# Changing a minibinder against adenosylmethionine decarboxylase

The target is adenosylmethionine decarboxylase from Comamonadaceae.

Target sequence: MKGLHLTADLYQCRCEAAWLTDAQKLGAWVAAAVEATGLQVVNRLFHTFPGTDKGPGGVTATVLLAESHVCLHTWPEQKAVTCDVYVCNFGGDHTVKARNLMLALVERFQPEWTEQRSLDRGEED

Starting binder: GITVSDSFGNLTFKLDDDNGTLTVTDNDNTVTIPLDRLIRRSRSPRRETRRIVWRDGLSVEATRDSKGNVTFEVSDKDSSLTIDV

Backbone model:
Amino acid sequence: MKGLHLTADLYQCRCEAAWLTDAQKLGAWVAAAVEATGLQVVNRLFHTFPGTDKGPGGVTATVLLAESHVCLHTWPEQKAVTCDVYVCNFGGDHTVKARNLMLALVERFQPEWTEQRSLDRGEED
Amino acid sequence: GITVSDSFGNLTFKLDDDNGTLTVTDNDNTVTIPLDRLIRRSRSPRRETRRIVWRDGLSVEATRDSKGNVTFEVSDKDSSLTIDV
């Protein structure tokens, strides 16, 4: 099995706060963004943590794809997001879809800067 | 230690192995990045790319291929500079 694992850490996000604190708003958008790339959503789970004296809670999210996933975590108090897109490639075109999805995710949060990684995964050594 | 520097257009770059940093200047803006943010010390036969991207389009990328060769790419919206190490 061969795959591509993309990660991004987004810092100093300039997006509206709701994108970091509202699980329903973010979840609906992420699912639509996944579908727009041509990836198939199988299931999803989004959760907003309760707030603290440091501020509103963040969102943790998973979108399951046919043989893959998308995960996100937001930290509203830091204006930061961590996310990853993993796809298994049996036909080759999932790589482009995964990269396009990551671009859309990064654009949504409007970070001042990001740290991004790309790693080949699987047994084809 | 190794120190390598180069420039193209408005981009300048200095790789300083002794201090473990990469410094990039784009016009008047300068950033210094610890190399361990761009290059992992652990060995892997898998290709791995790490990239830092800023809002203004400045990008610093390091790719290690399956043979252990490292390539840096520094770019802005107008120019790019590639360094093979």

Every structure and binding effect here is a computer prediction, not a measurement.

## Round 1: Thr3Glu

Thr3, in the binder's first strand, makes no lasting contact with the target. Does a glutamate there matter?

Prediction: The design is expected to bind better and becomes the current lead. Glu3 makes no lasting contact either, so the interface does not explain the gain.

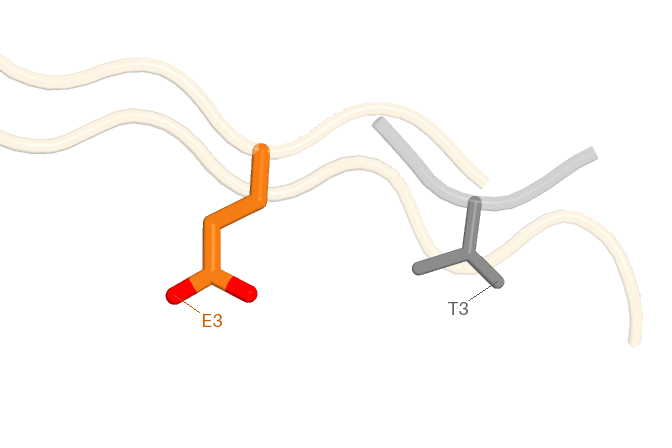
Thr3Glu, with the old binder overlaid on the new pose: old side chain gray, new one orange, and no target residue (blue in close-ups) near enough to draw. Here and below, any dashes link polar atoms that lie close in one sampled model; the discussion ignores those that don't recur across predictions.

## Round 2: Arg37Phe + Arg51Tyr

The binder's loop residue Arg37 forms a salt bridge with target Glu115, while Arg51, in its fifth strand, pairs backbone to backbone with target Gln116. What if both become aromatic?

Prediction: The variant is modelled to bind far worse, and no reliable pose emerges. Phenylalanine cannot form the salt bridge, a plausible cost, though either change could be responsible.

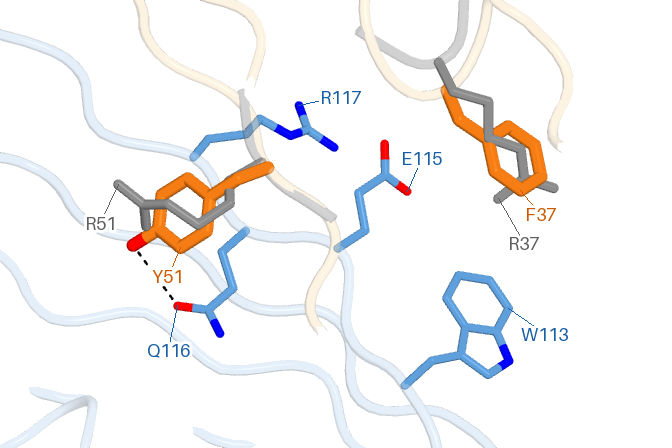
Arg37Phe + Arg51Tyr beside target Trp113, Glu115, Gln116 and Arg117.

## Round 3: Arg37Ser + Arg46Pro

Binder Arg37 pairs with target Glu115, and another loop residue, Arg46, hydrogen-bonds to the backbone of target Gly122. How do serine and proline fare in their places?

Prediction: Computed binding is far worse. The binder cannot be placed with confidence. Losing Arg37 is again a suspect, but proline also restricts the loop and lacks arginine's hydrogen-bond donors.

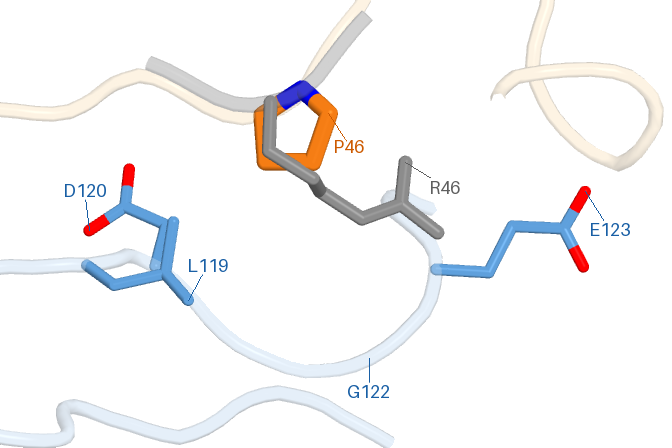
Arg46Pro near target Leu119, Asp120, Gly122 and Glu123.

## Round 4: Ile52Phe + Arg55Lys

Ile52, in the binder's fifth strand, only grazes target Trp113, Thr114 and Glu115. In the following loop, Arg55 lies against target Arg14, despite their like charges, and holds target Glu112 through packing, a backbone hydrogen bond and a salt bridge. What do phenylalanine and lysine do here?

Prediction: This pair is expected to bind worse. Phe52 packs against target Trp113 and Glu115, and Lys55 keeps the Glu112 contacts but leaves Arg14. Arginine's flat guanidinium group can stack on another arginine, which lysine's amine may be unable to match, although the ring could also be at fault.

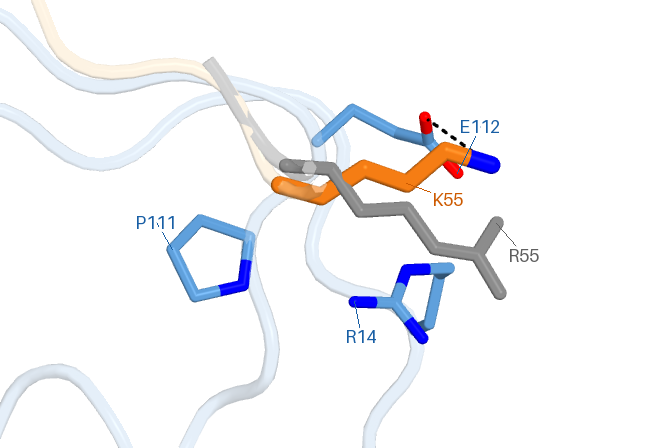
Arg55Lys with target Arg14, Pro111 and Glu112.

## Round 5: Thr49Leu + Arg55Glu

Thr49, in the binder's fifth strand, shares a backbone hydrogen bond with target Ser118, and Arg55 touches target Arg14 and Glu112. What follows from leucine at 49 and a reversed charge at 55?

Prediction: The design is modelled to bind far worse. Leu49 keeps the backbone bond and adds packing on Ser118. Glu55 gains a salt bridge to target Arg14 but puts negative charge beside Glu112, a repulsion that may outweigh the new attraction. Leucine's share is unknown.

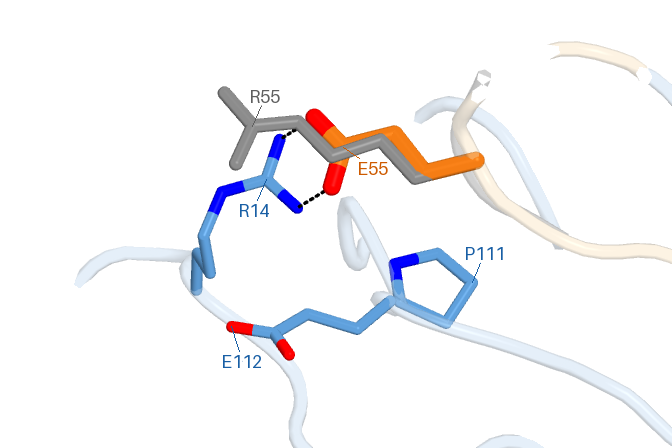
Arg55Glu with target Arg14, Pro111 and Glu112.

## Round 6: Arg55Tyr

Can a tyrosine ring stand in for binder Arg55 against target Arg14 and Glu112?

Prediction: With this single change, the design is expected to bind worse. Tyr55 retains the backbone bond and packing with Glu112, but loses the salt bridge and the Arg14 contact. One or both probably account for arginine's advantage.

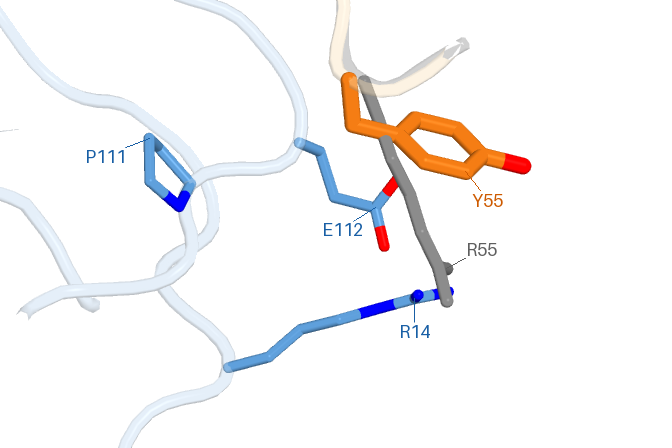
Arg55Tyr with target Arg14, Pro111 and Glu112.

## Round 7: Arg50Ser + Trp54Ser

In the binder's fifth strand, Arg50 rests against the like-charged target Arg117, and Trp54 against target Trp113. What happens when both shrink to serine?

Prediction: Modelled binding is far worse, with no dependable pose to inspect. Serine cannot replace tryptophan's broad nonpolar surface, but this round alone cannot separate the two changes.

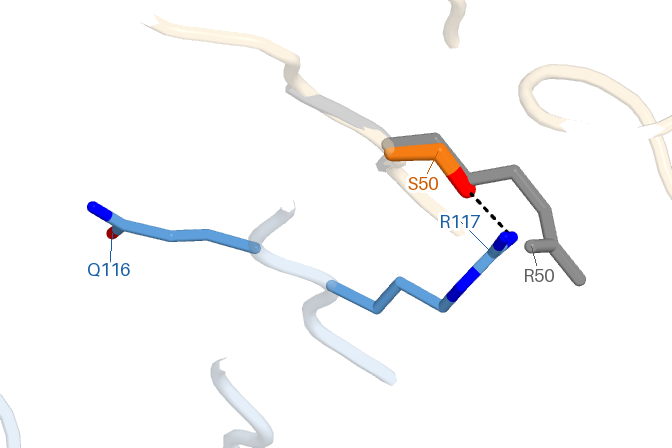
Arg50Ser near target Gln116 and Arg117.

## Round 8: Arg50Ser

What if only binder Arg50, the neighbor of target Arg117, becomes serine?

Prediction: The variant is expected to bind about as well as the current lead, which stays in place. Ser50 still touches Arg117 and now hydrogen-bonds to it. That tolerance points to Trp54Ser, alone or in combination, as the source of the previous round's large loss.

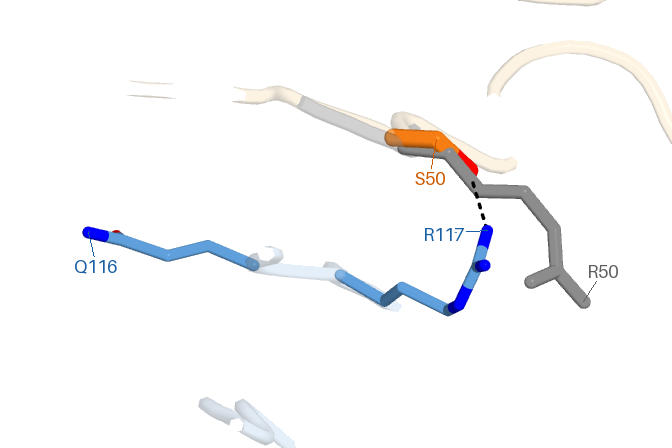
Arg50Ser alone, with target Gln116 and Arg117.

## Round 9: Arg46Ser + Glu48Gln

Binder Arg46 bonds to the backbone of target Gly122, and Glu48, in the fifth strand, leans on target Leu119. Does replacing both with neutral polar residues make a difference?

Prediction: Computed binding is about the same, and neither change is kept. Ser46 bonds to the backbone of target Asp120 instead, while Gln48 still meets Leu119. Neither charge appears essential, unless the effects cancel.

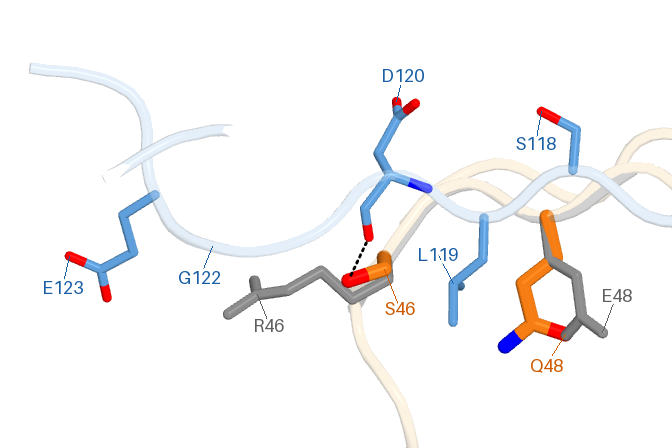
Arg46Ser + Glu48Gln with target Ser118, Leu119, Asp120, Gly122 and Glu123.

## Round 10: Glu48Asp + Arg50Glu

Binder Glu48 touches target Leu119, while binder Arg50 holds a positive charge near target Arg117. How about shortening the first and making the second acidic?

Prediction: The result is modelled to bind worse. Asp48 still reaches Leu119, and Glu50 gains a salt bridge to Arg117, so the contacts do not explain the loss. A new charge pair evidently does not guarantee a better design.

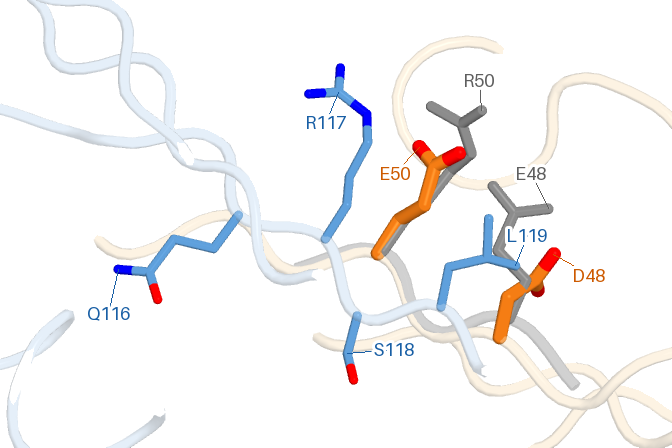
Glu48Asp + Arg50Glu with target Gln116, Arg117, Ser118 and Leu119.

## Round 11: Arg46His + Arg55Thr

These loop arginines flank the binder's fifth strand, with Arg46 at target Gly122 and Arg55 at target Arg14 and Glu112. Can histidine and threonine take over?

Prediction: Together they are expected to bind worse. His46 keeps the hydrogen bond to Gly122 and adds packing there. Thr55 hydrogen-bonds to Arg14 but forms no salt bridge with Glu112, making it the likelier cause given the tyrosine result.

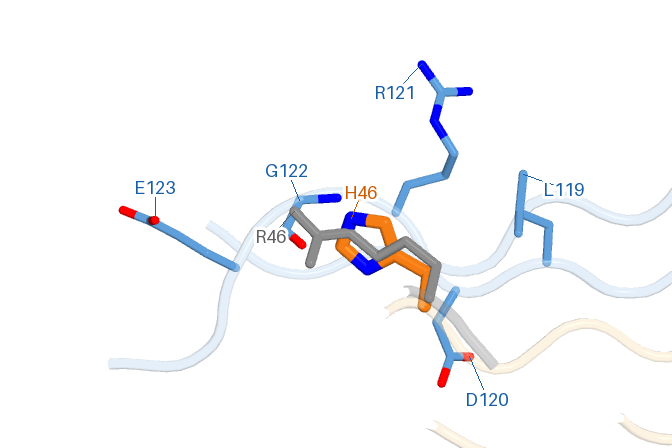
Arg46His beside the target stretch from Leu119 to Glu123.

## Round 12: Glu48Gln + Ile52Phe

Binder Glu48 sits on target Leu119, and Ile52 just brushes target Trp113 through Glu115. What does glutamine at 48 do alongside phenylalanine at 52?

Prediction: Modelled binding is worse. Gln48 preserves the Leu119 contact, and Phe52 presses against Trp113 and Glu115. Since Glu48Gln is tolerated in round 9, suspicion falls on the bulky ring, which may be a poor neighbor for the charged Glu115.

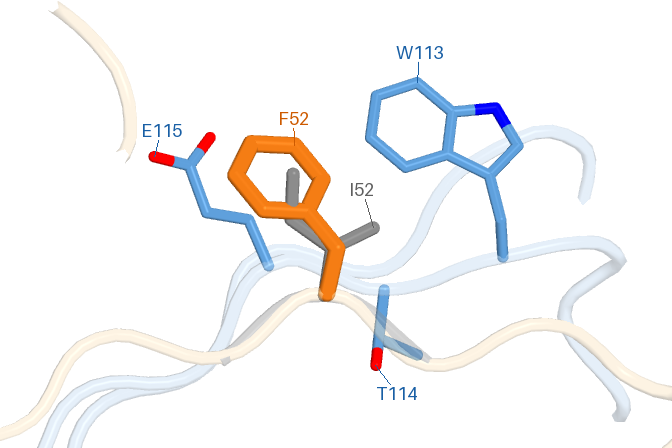
Ile52Phe with target Trp113, Thr114 and Glu115.

## Round 13: Leu22Val + Ile52Gln

Leu22, in the binder's third strand, has no persistent target contact, and Ile52 makes only glancing contact around target Trp113 and Glu115. What comes of a smaller valine at 22 and a polar glutamine at 52?

Prediction: This design is expected to bind better, and both changes enter the current lead. Gln52 packs against Trp113 and hydrogen-bonds to Glu115. Elsewhere, binder Arg51 settles against target Gln116, and binder Arg37 comes near the like-charged target Arg117. Glutamine plausibly suits this mixed aromatic and acidic patch, though Val22 may also contribute.

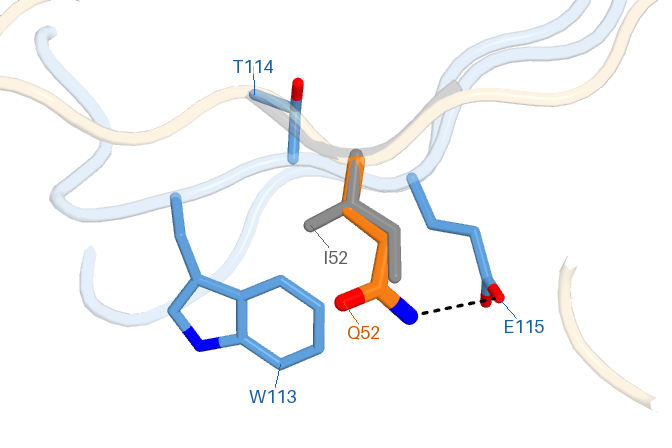
Ile52Gln with target Trp113, Thr114 and Glu115.

## Round 14: Gln52Phe + Arg55Lys

Binder Gln52 now engages target Trp113 and Glu115, and Arg55 still spans target Arg14 and Glu112. How do phenylalanine and lysine fare in this setting?

Prediction: They are modelled to bind worse than the current lead. Phe52 offers packing without the Glu115 hydrogen bond, and Lys55 holds Glu112 without touching Arg14. The contacts just gained by binder Arg37 and Arg51 also disappear. Either change could explain the decline.

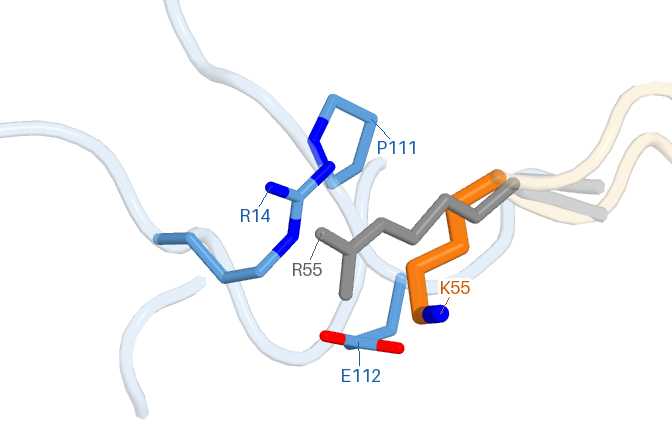
Arg55Lys beside target Arg14, Pro111 and Glu112.

## Round 15: Arg47Leu + Arg55Leu

The binder's loop residue Arg47 makes a backbone hydrogen bond with target Asp120, and Arg55 makes one with target Glu112 alongside its salt bridge. What if both become hydrophobic leucines?

Prediction: Computed binding is far worse. The pose shifts, with Leu47 on target Leu119 and Leu55 out of steady contact. Binder Glu48 and Arg50 now pair with the backbones of target Ser118 and Gln116, while binder Arg37 and Arg46 lose their bonds to target Glu115 and Gly122. The strand appears to slip by one residue, perhaps because its ends are no longer anchored.

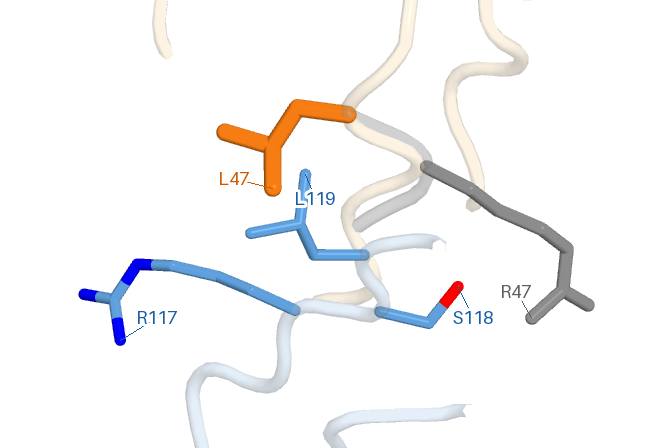
Arg47Leu with target Arg117, Ser118 and Leu119, the old binder overlaid on the new pose.

## Round 16: Arg46Lys + Arg51Ser

In the current lead, Arg46 bonds to target Gly122 and touches Glu123. Binder Arg51 packs against and hydrogen-bonds to target Gln116, but lies near the positive target Arg99. What do lysine at 46 and serine at 51 bring?

Prediction: The pair is expected to bind better and is carried forward. Lys46 keeps the Gly122 bond and rests on target Asp120. Ser51 retains only the backbone bond to Gln116, and binder Arg37 is no longer close to target Arg117. Relief of charge repulsion may outweigh the lost contacts, though neither change is tested alone.

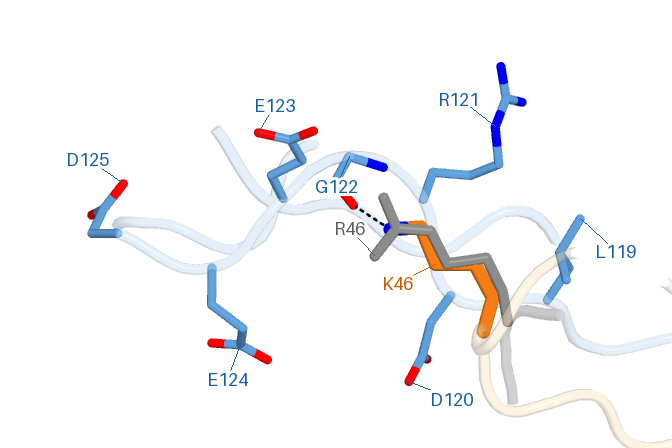
Arg46Lys beside the target stretch from Leu119 to Asp125.

## Round 17: Thr49Ser + Trp54Phe

Binder Thr49 pairs with the backbone of target Ser118, and Trp54 lies against target Trp113. Will a smaller relative of each serve?

Prediction: The design is modelled to bind worse. Both contacts persist, so they offer no clear explanation. The smaller ring may cover Trp113 less fully, or serine may support the strand less well than the branched threonine.

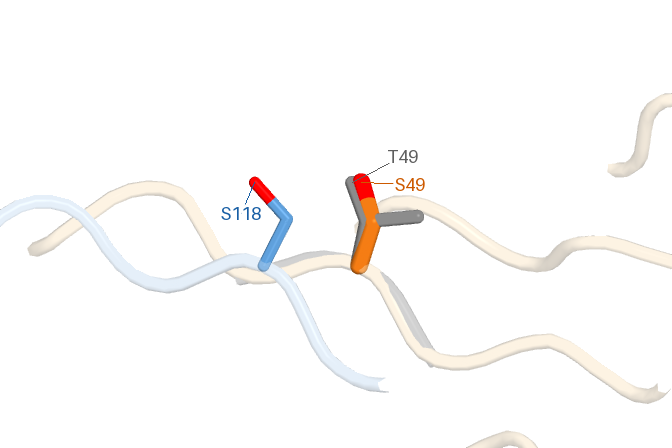
Thr49Ser with target Ser118.

## Round 18: Ser51Arg + Arg55Lys

Binder Ser51 meets target Gln116 through its backbone alone, while Arg55 contacts target Arg14 and Glu112. What happens with arginine back at 51 and lysine at 55?

Prediction: This combination is expected to bind far worse. Arg51 regains its extra Gln116 contacts along with its closeness to target Arg99. Lys55 keeps the Glu112 salt bridge but again loses Arg14. Renewed repulsion and lost packing may add up.

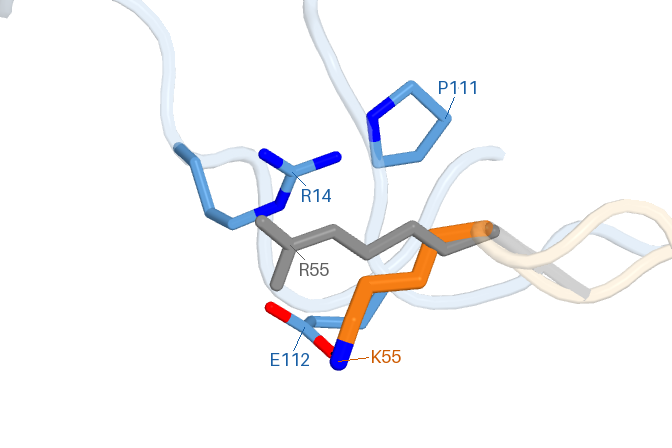
Arg55Lys near target Arg14, Pro111 and Glu112.

## The final design: Thr3Glu + Leu22Val + Arg46Lys + Ser at 51 + Ile52Gln

The best design overall comes from round 16, where Arg46Lys + Arg51Ser joins the changes kept from rounds 1 and 13. It is predicted to bind far better than the starting binder, and its interface is modelled with confidence.

Final binder: GIEVSDSFGNLTFKLDDDNGTVTVTDNDNTVTIPLDRLIRRSRSPKRETRSQVWRDGLSVEATRDSKGNVTFEVSDKDSSLTIDV

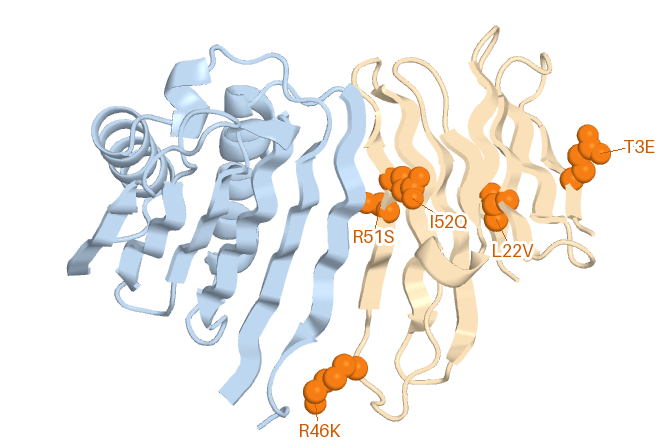
The final complex, with the target pale blue, the binder pale orange and side chains that differ from the start as orange spheres.

## What this target wants from a binder

The predictions favor a binder strand laid alongside the target's own. Binder positions 47, 49, 51, 53 and 55 make backbone hydrogen bonds with target Asp120, Ser118, Gln116, Thr114 and Glu112, respectively.

Among the binder's side chains, the clearest preference is arginine at 55, the only residue tried there that both packs against target Arg14 and forms a salt bridge with Glu112. Paired changes give less direct support for tryptophan at 54 against target Trp113, glutamine at 52 and arginine at 37 for target Glu115, and a small neutral residue at 51 together with lysine at 46. Position 50 tolerates serine, and 48 appears to accept glutamine.

The predictions argue against replacing binder Arg55 or Arg37, shrinking Trp54, putting phenylalanine at 52, or restoring positive charge at 51 near target Arg99. Both designs that alter Thr49 also fare worse, so threonine is the safer choice there.